Design review of a nanobody against KdpE

The target is the two-component response regulator KdpE from Actinomycetes, possibly a single domain of it: MDIATWWQLLSADSRDWLVEHNGEPLDPSVRDEILAVNGGETNPSWWVGDSTDGESELTDSAVDWIEEFANGEQ

The starting nanobody, numbered sequentially along its chain, is: QWQLVESGGGLVQAGGSLRLSCTASGFTYPINYFGWYRQTAGNEREWVAFINSGGVAVYADSVKGRFTISRDNAKNTVYLQMNSLKPEDTAVYYCAADVLHRGPSVHWGQGTPVTVSS

The predicted pose of the binder on its target:
Amino acid sequence: MDIATWWQLLSADSRDWLVEHNGEPLDPSVRDEILAVNGGETNPSWWVGDSTDGESELTDSAVDWIEEFANGEQ
Amino acid sequence: QWQLVESGGGLVQAGGSLRLSCTASGFTYPINYFGWYRQTAGNEREWVAFINSGGVAVYADSVKGRFTISRDNAKNTVYLQMNSLKPEDTAVYYCAADVLHRGPSVHWGQGTPVTVSS
């Protein structure tokens, strides 16, 4: 599932957080929602990596997509 | 103790229709997302459709325009209306329920077989 598809399933709060904090390590509740809308699976096209102790991050391509989405929402 | 009970699978000719149902019971927390997956022999399970608690739905490209996911929150039930069925839709269809409590928790039904004959 690509980011343009699962973005539609996110809550408004998680979308707002991602727009405001784009490029930052994921807030745990936002991370959990991203995983939930994807059935617990990730895709290297938008997911950098996962560690129980580390920060979860989106790829540069996903960050660029969110920035373009936010600009189109003007 | 939670359950997901799928129904509505079976044998149908190409061009036909089926409606799958999946009823959730025994869940302590509200179900945030319902989804349908399918699996053919020798392949990985693939996503088909997802729907959030607000009724927003997304579809795999292979089923767009033919399949419709819907949910009835009062009955804790998700449906998959499958129209214009093709032989390549033949698979075991799995209901999925995702609960957000202390992280994501995905729950799976036992699967319901669908066979589309040419």

All structures and outcomes here are computed, so statements about binding describe the quality of a predicted interface and rest on no experiment.

Round 1 changes the binder's Y to F at position 33, in CDR1, and gives a large predicted loss against the starting design, which remains the reference. Y33 hydrogen-bonds to target E33 and lies against target A36 and V37. Phenylalanine keeps the ring but lacks the hydroxyl, and the model cannot place the variant reliably. This suggests that the starting interface depends on that hydrogen bond.

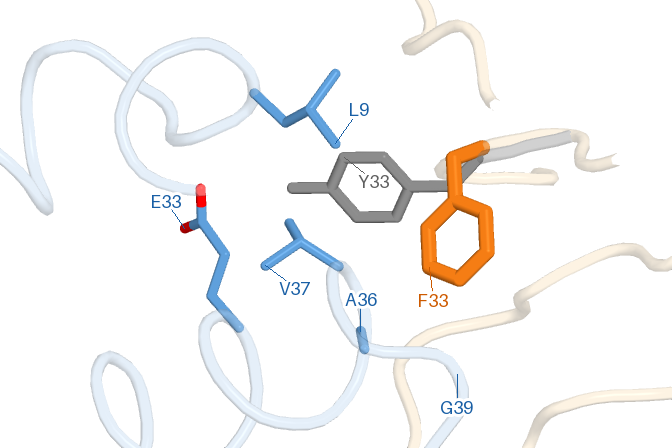
Y to F at position 33, overlaid on the reference pose, with the old side chain gray, the new one orange and target residues including E33, A36 and V37 blue. The close-ups each come from a single predicted structure, whose polar contacts are dashed; the text goes by what most predictions agree on, which may be fewer bonds.

Round 2, V to A at position 58 in CDR2, is predicted to destabilize the complex greatly. Valine rests against T5, Q8 and L9 on a target helix, whereas the alanine variant has no dependable binding mode. A lone methyl group is probably too short to cover this patch.

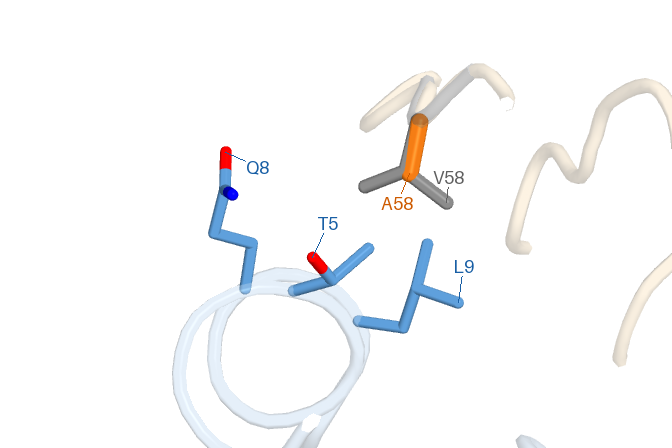
V to A at position 58, overlaid on the reference pose beside target T5, Q8 and L9.

In round 3, G to R at position 103 in CDR3 makes the nanobody far less likely to bind, by the model. Glycine only grazes target D32, and with arginine the pose becomes uncertain. Although a positive charge might seem to suit the nearby aspartate, the loop may need glycine's small size or backbone freedom.

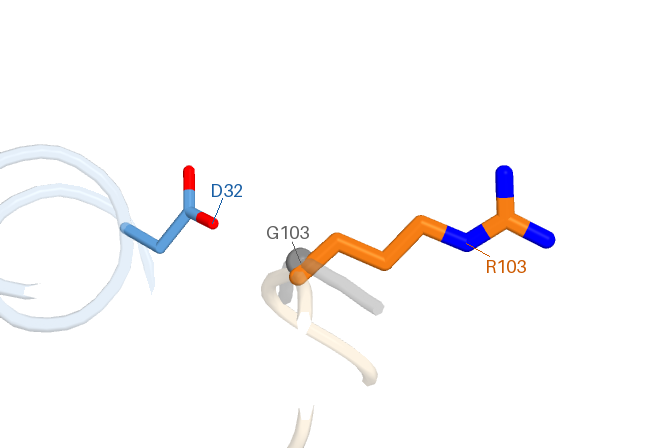
G to R at position 103, with target D32.

Round 4 substitutes L to N at position 100 in CDR3, for a large predicted loss. Leucine lies across target D32, E33 and A36, and no trustworthy pose emerges without it. The polar amide is probably a poor cover for A36 and the carbon portions of the acidic side chains.

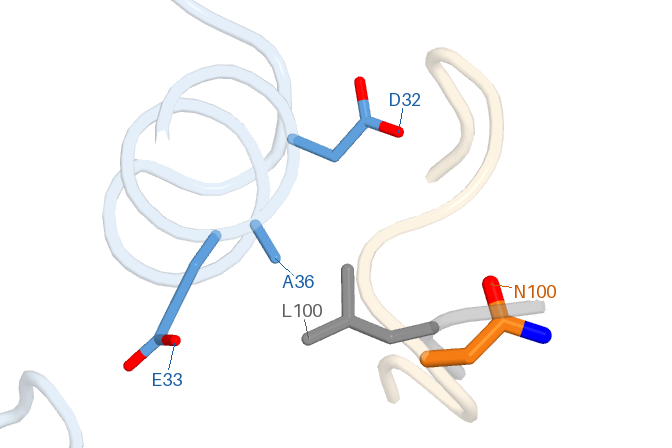
L to N at position 100, overlaid on the reference pose near target D32, E33 and A36.

With V to H at position 56 in CDR2, round 5 is predicted to strongly destabilize the complex. Valine contacts target Q8, while the histidine variant cannot be positioned with confidence. The larger, more polar ring may fit badly against this helix.

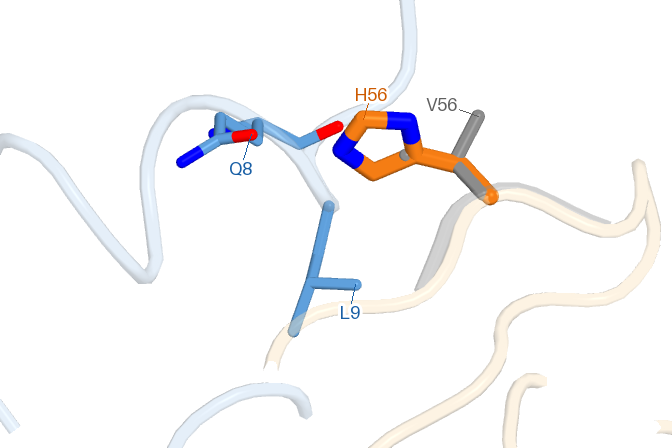
V to H at position 56, overlaid on the reference pose beside target Q8 and L9.

Round 6 changes N to D at position 52 in CDR2, and the model rates binding much less likely. N52 hydrogen-bonds to the backbone of target L9, and the variant has no settled pose. Aspartate has nearly the same shape, but it is charged and lacks the amide's hydrogen-bond donor, either of which could explain the result.

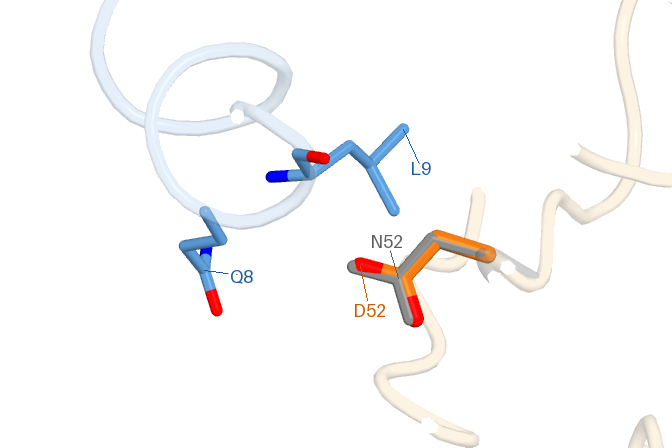
N to D at position 52, overlaid on the reference pose near target Q8 and L9.

Round 7, N to S at position 52, brings a large predicted loss. The model again finds no reliable arrangement. Serine can donate a hydrogen bond, but it may be too short to reach the target L9 backbone as asparagine does.

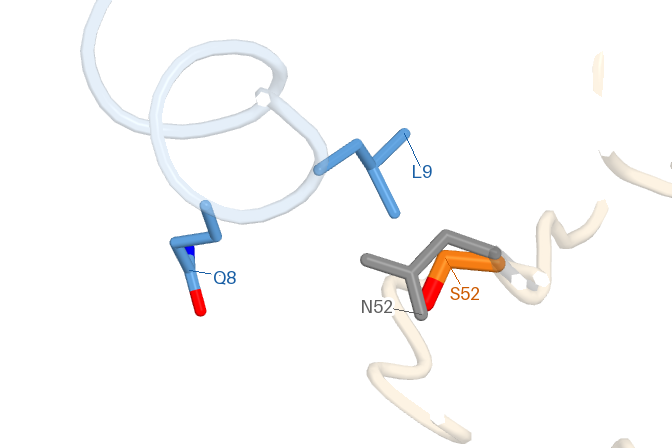
N to S at position 52, overlaid on the reference pose near target Q8 and L9.

In round 8, N to V at position 52 is predicted to destabilize the complex severely. Valine's side chain cannot hydrogen-bond to target L9, and the variant's placement is uncertain. Taken together, these substitutions suggest that the site needs both the reach and the donor group of asparagine.

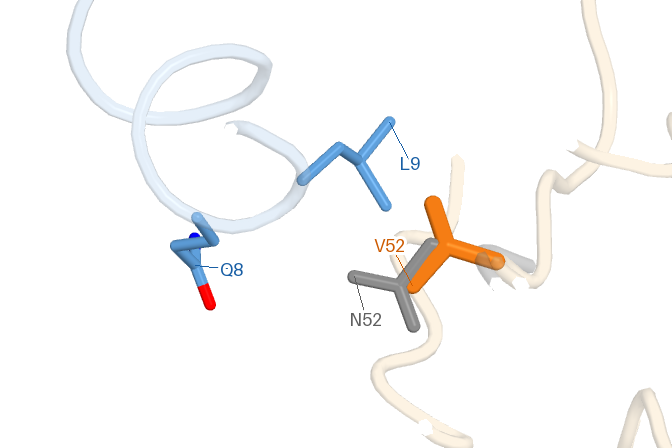
N to V at position 52, overlaid on the reference pose near target Q8 and L9.

Round 9 makes the substitution F to R at position 50 in CDR2, with a large predicted loss. Phenylalanine touches target M1, V37 and G39, and the arginine variant yields no convincing complex. This largely nonpolar patch probably offers little to offset a buried charge.

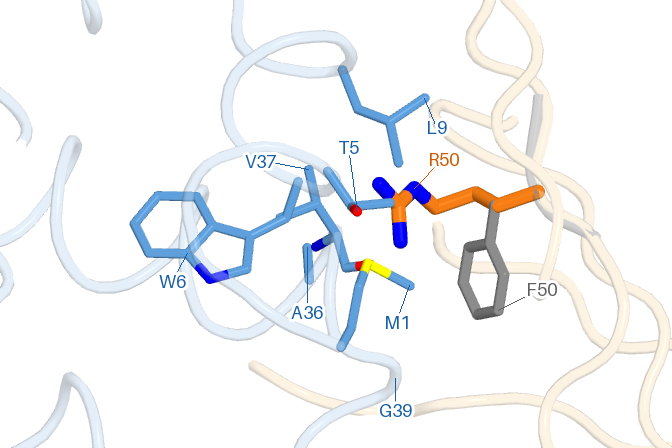
F to R at position 50, overlaid on the reference pose among target residues including M1, L9, V37 and G39.

After G to N at position 103 in round 10, the design is less likely to bind, by the model, though the drop is smaller than with arginine. The pose is again unreliable. Since glycine has so little contact with target D32, both results may reflect the shape of CDR3. The starting design is still the reference.

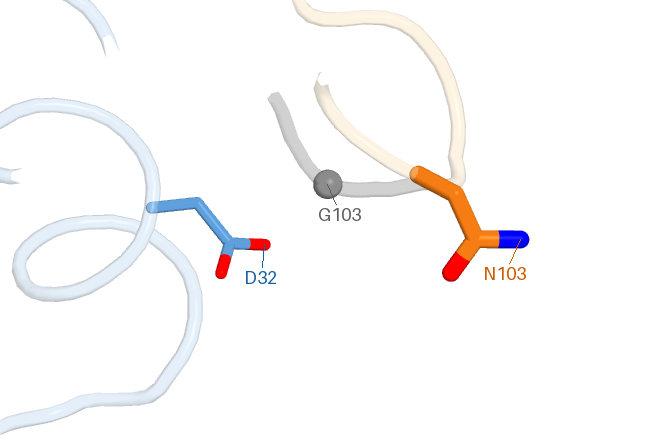
G to N at position 103, overlaid on the reference pose beside target D32.

Round 11, F to M at position 50, is predicted to stabilize the complex. Where the ring meets target M1, V37 and G39, methionine instead settles against target L9. Unlike arginine, it keeps the site nonpolar, and its flexibility may allow a better fit than the rigid ring. The M50 design becomes the reference.

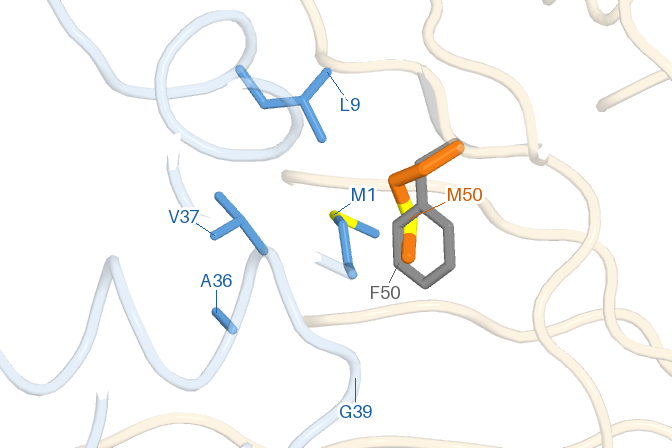
F to M at position 50, with target M1, L9, A36, V37 and G39.

Round 12 changes V to I at position 106 in CDR3 and leaves predicted binding about the same. Both side chains rest on target G39, so the added carbon appears to find nothing new to touch. The reference keeps valine.

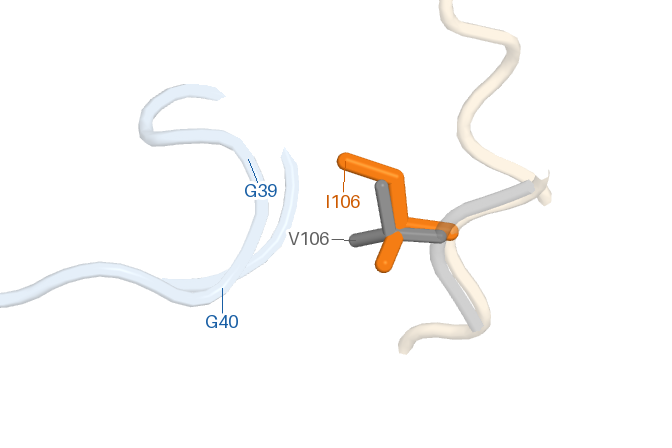
V to I at position 106, with target G39 and G40.

In round 13, Y to L at position 33 gives a predicted loss. In the current reference, tyrosine contacts target L9, A36 and V37 and hydrogen-bonds to target E33. Leucine retains L9 and V37 but loses A36 and the hydrogen bond. A new contact between binder M50 and target M1 apparently does not compensate, and tyrosine stays.

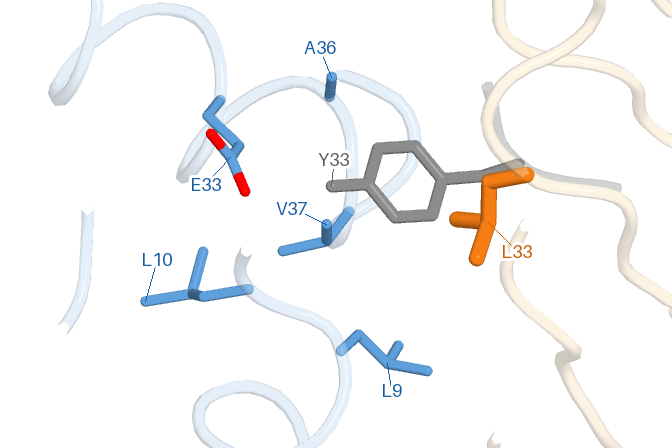
Y to L at position 33, with target L9, L10, E33, A36 and V37.

Round 14, V to G at position 106, makes the design far less likely to bind, by the model. Removing the side chain that covers target G39 leaves no dependable pose. Since isoleucine is tolerated, the position seems to need some nonpolar bulk, although glycine could also loosen the loop.

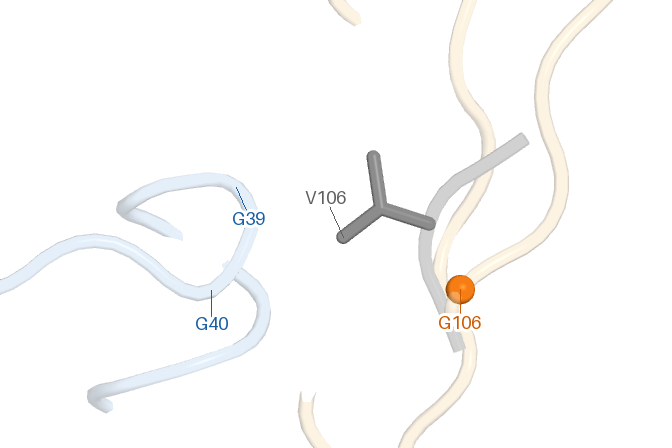
V to G at position 106, with target G39 and G40.

Round 15 substitutes Y to M at position 33, which is predicted to destabilize the complex. Like leucine, methionine reaches target L9 and V37 but gives up A36 and the hydrogen bond to target E33. Hydrophobic character alone seems insufficient here, and the reference is unchanged.

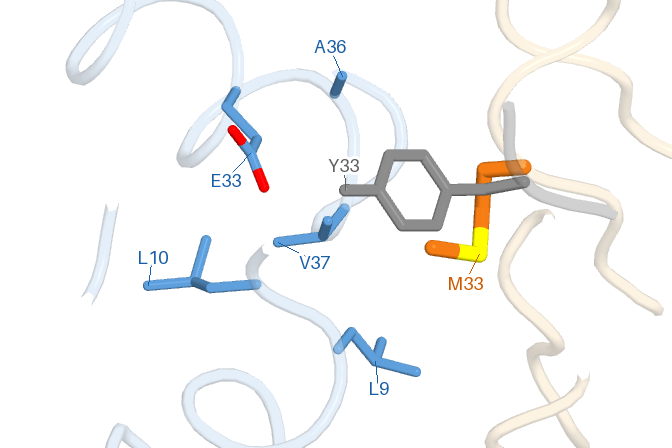
Y to M at position 33, with target L9, L10, E33, A36 and V37.

In round 16, P to V at position 104 in CDR3 gives a predicted gain. Proline contacts target D32, L35 and A36, while valine keeps only L35 and A36, and binder D98 also loses its packing against A36. These contacts do not explain the gain, though releasing proline's backbone constraint may help. V104 joins M50 in the reference.

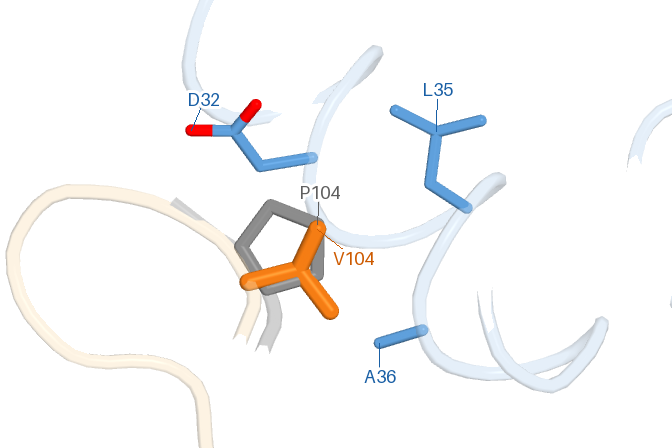
P to V at position 104, with target D32, L35 and A36.

Round 17 changes D to M at position 98 in CDR3, and the design is far more likely to bind, by the model. Aspartate only brushes target A36 and G39, whereas methionine sits against both. Elsewhere, binder Y33 gains a hydrogen bond to the target L9 backbone, and binder M50 gains contact with target M1. Replacing a charge with a longer nonpolar chain probably suits this uncharged patch and lets neighboring residues seat more closely. M98 is carried into the reference.

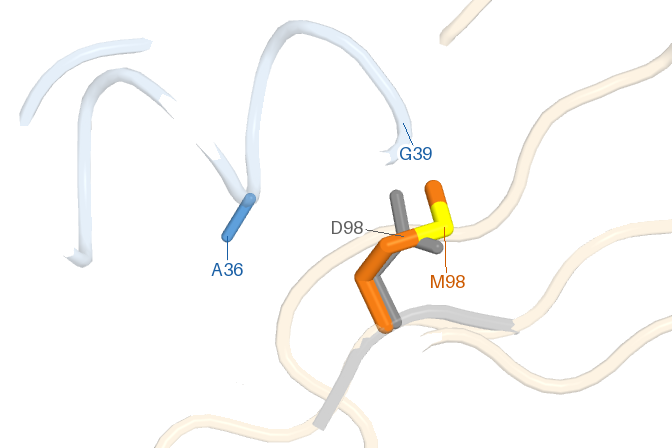
D to M at position 98, with target A36 and G39.

Round 18 applies Y to F at position 33 to this reference, with essentially no predicted change. Phenylalanine loses the hydrogen bonds to target E33 and the L9 backbone, but its ring contacts target L9, E33, A36 and V37. The contrast with round 1 suggests that the remodelled interface no longer depends on the hydroxyl, though no single intervening substitution can be credited for that. The reference keeps tyrosine.

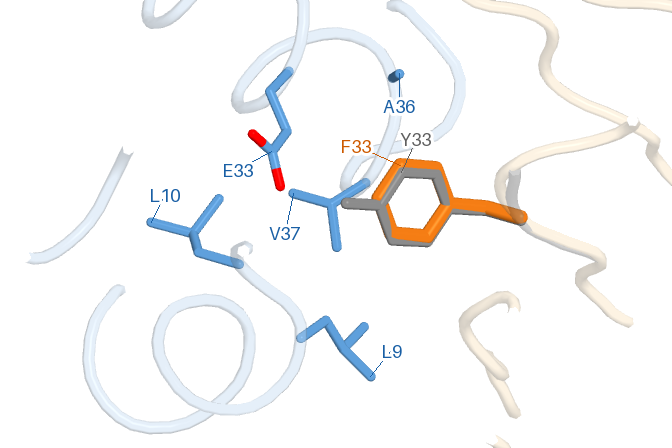
Y to F at position 33, with target L9, L10, E33, A36 and V37.

The best design comes from round 17 and combines F to M at position 50, D to M at position 98 and P to V at position 104. Its interface is confidently predicted, and it is far more likely to bind than the starting design, by the model.

Its sequence is: QWQLVESGGGLVQAGGSLRLSCTASGFTYPINYFGWYRQTAGNEREWVAMINSGGVAVYADSVKGRFTISRDNAKNTVYLQMNSLKPEDTAVYYCAAMVLHRGVSVHWGQGTPVTVSS

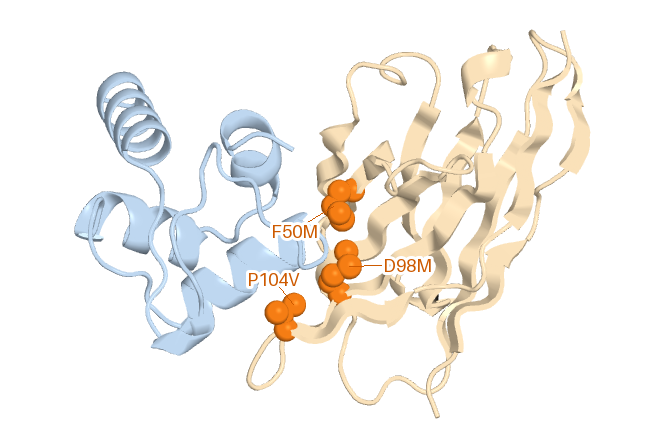
The whole final complex, with the target pale blue, the binder pale orange and the side chains that differ from the start as orange spheres.

The predictions favor a binder that lays mostly nonpolar side chains over two helical stretches of the target. Around target T5, Q8 and L9, they favor valine at binder positions 56 and 58, flexible methionine at 50, and asparagine at 52 for its hydrogen bond to the L9 backbone. Binder framework residue W47 also touches target M1 and T5, but its contribution is untested. Along target D32 to V37 and the adjoining G39, they favor methionine at binder position 98, leucine at 100, valine at 104, and valine or isoleucine at 106. Binder position 33 bridges the two stretches and does best with an aromatic ring, with tyrosine the safer choice because phenylalanine matches it only in the improved design.

The model disfavors trimming binder position 58 to alanine or 106 to glycine, placing histidine at 56, replacing N52 with aspartate, serine or valine, and exchanging the ring at 33 for an aliphatic chain. It also argues for keeping glycine at 103, and for avoiding charged or polar residues where the binder supplies nonpolar packing, in particular arginine at 50, aspartate at 98 and asparagine at 100.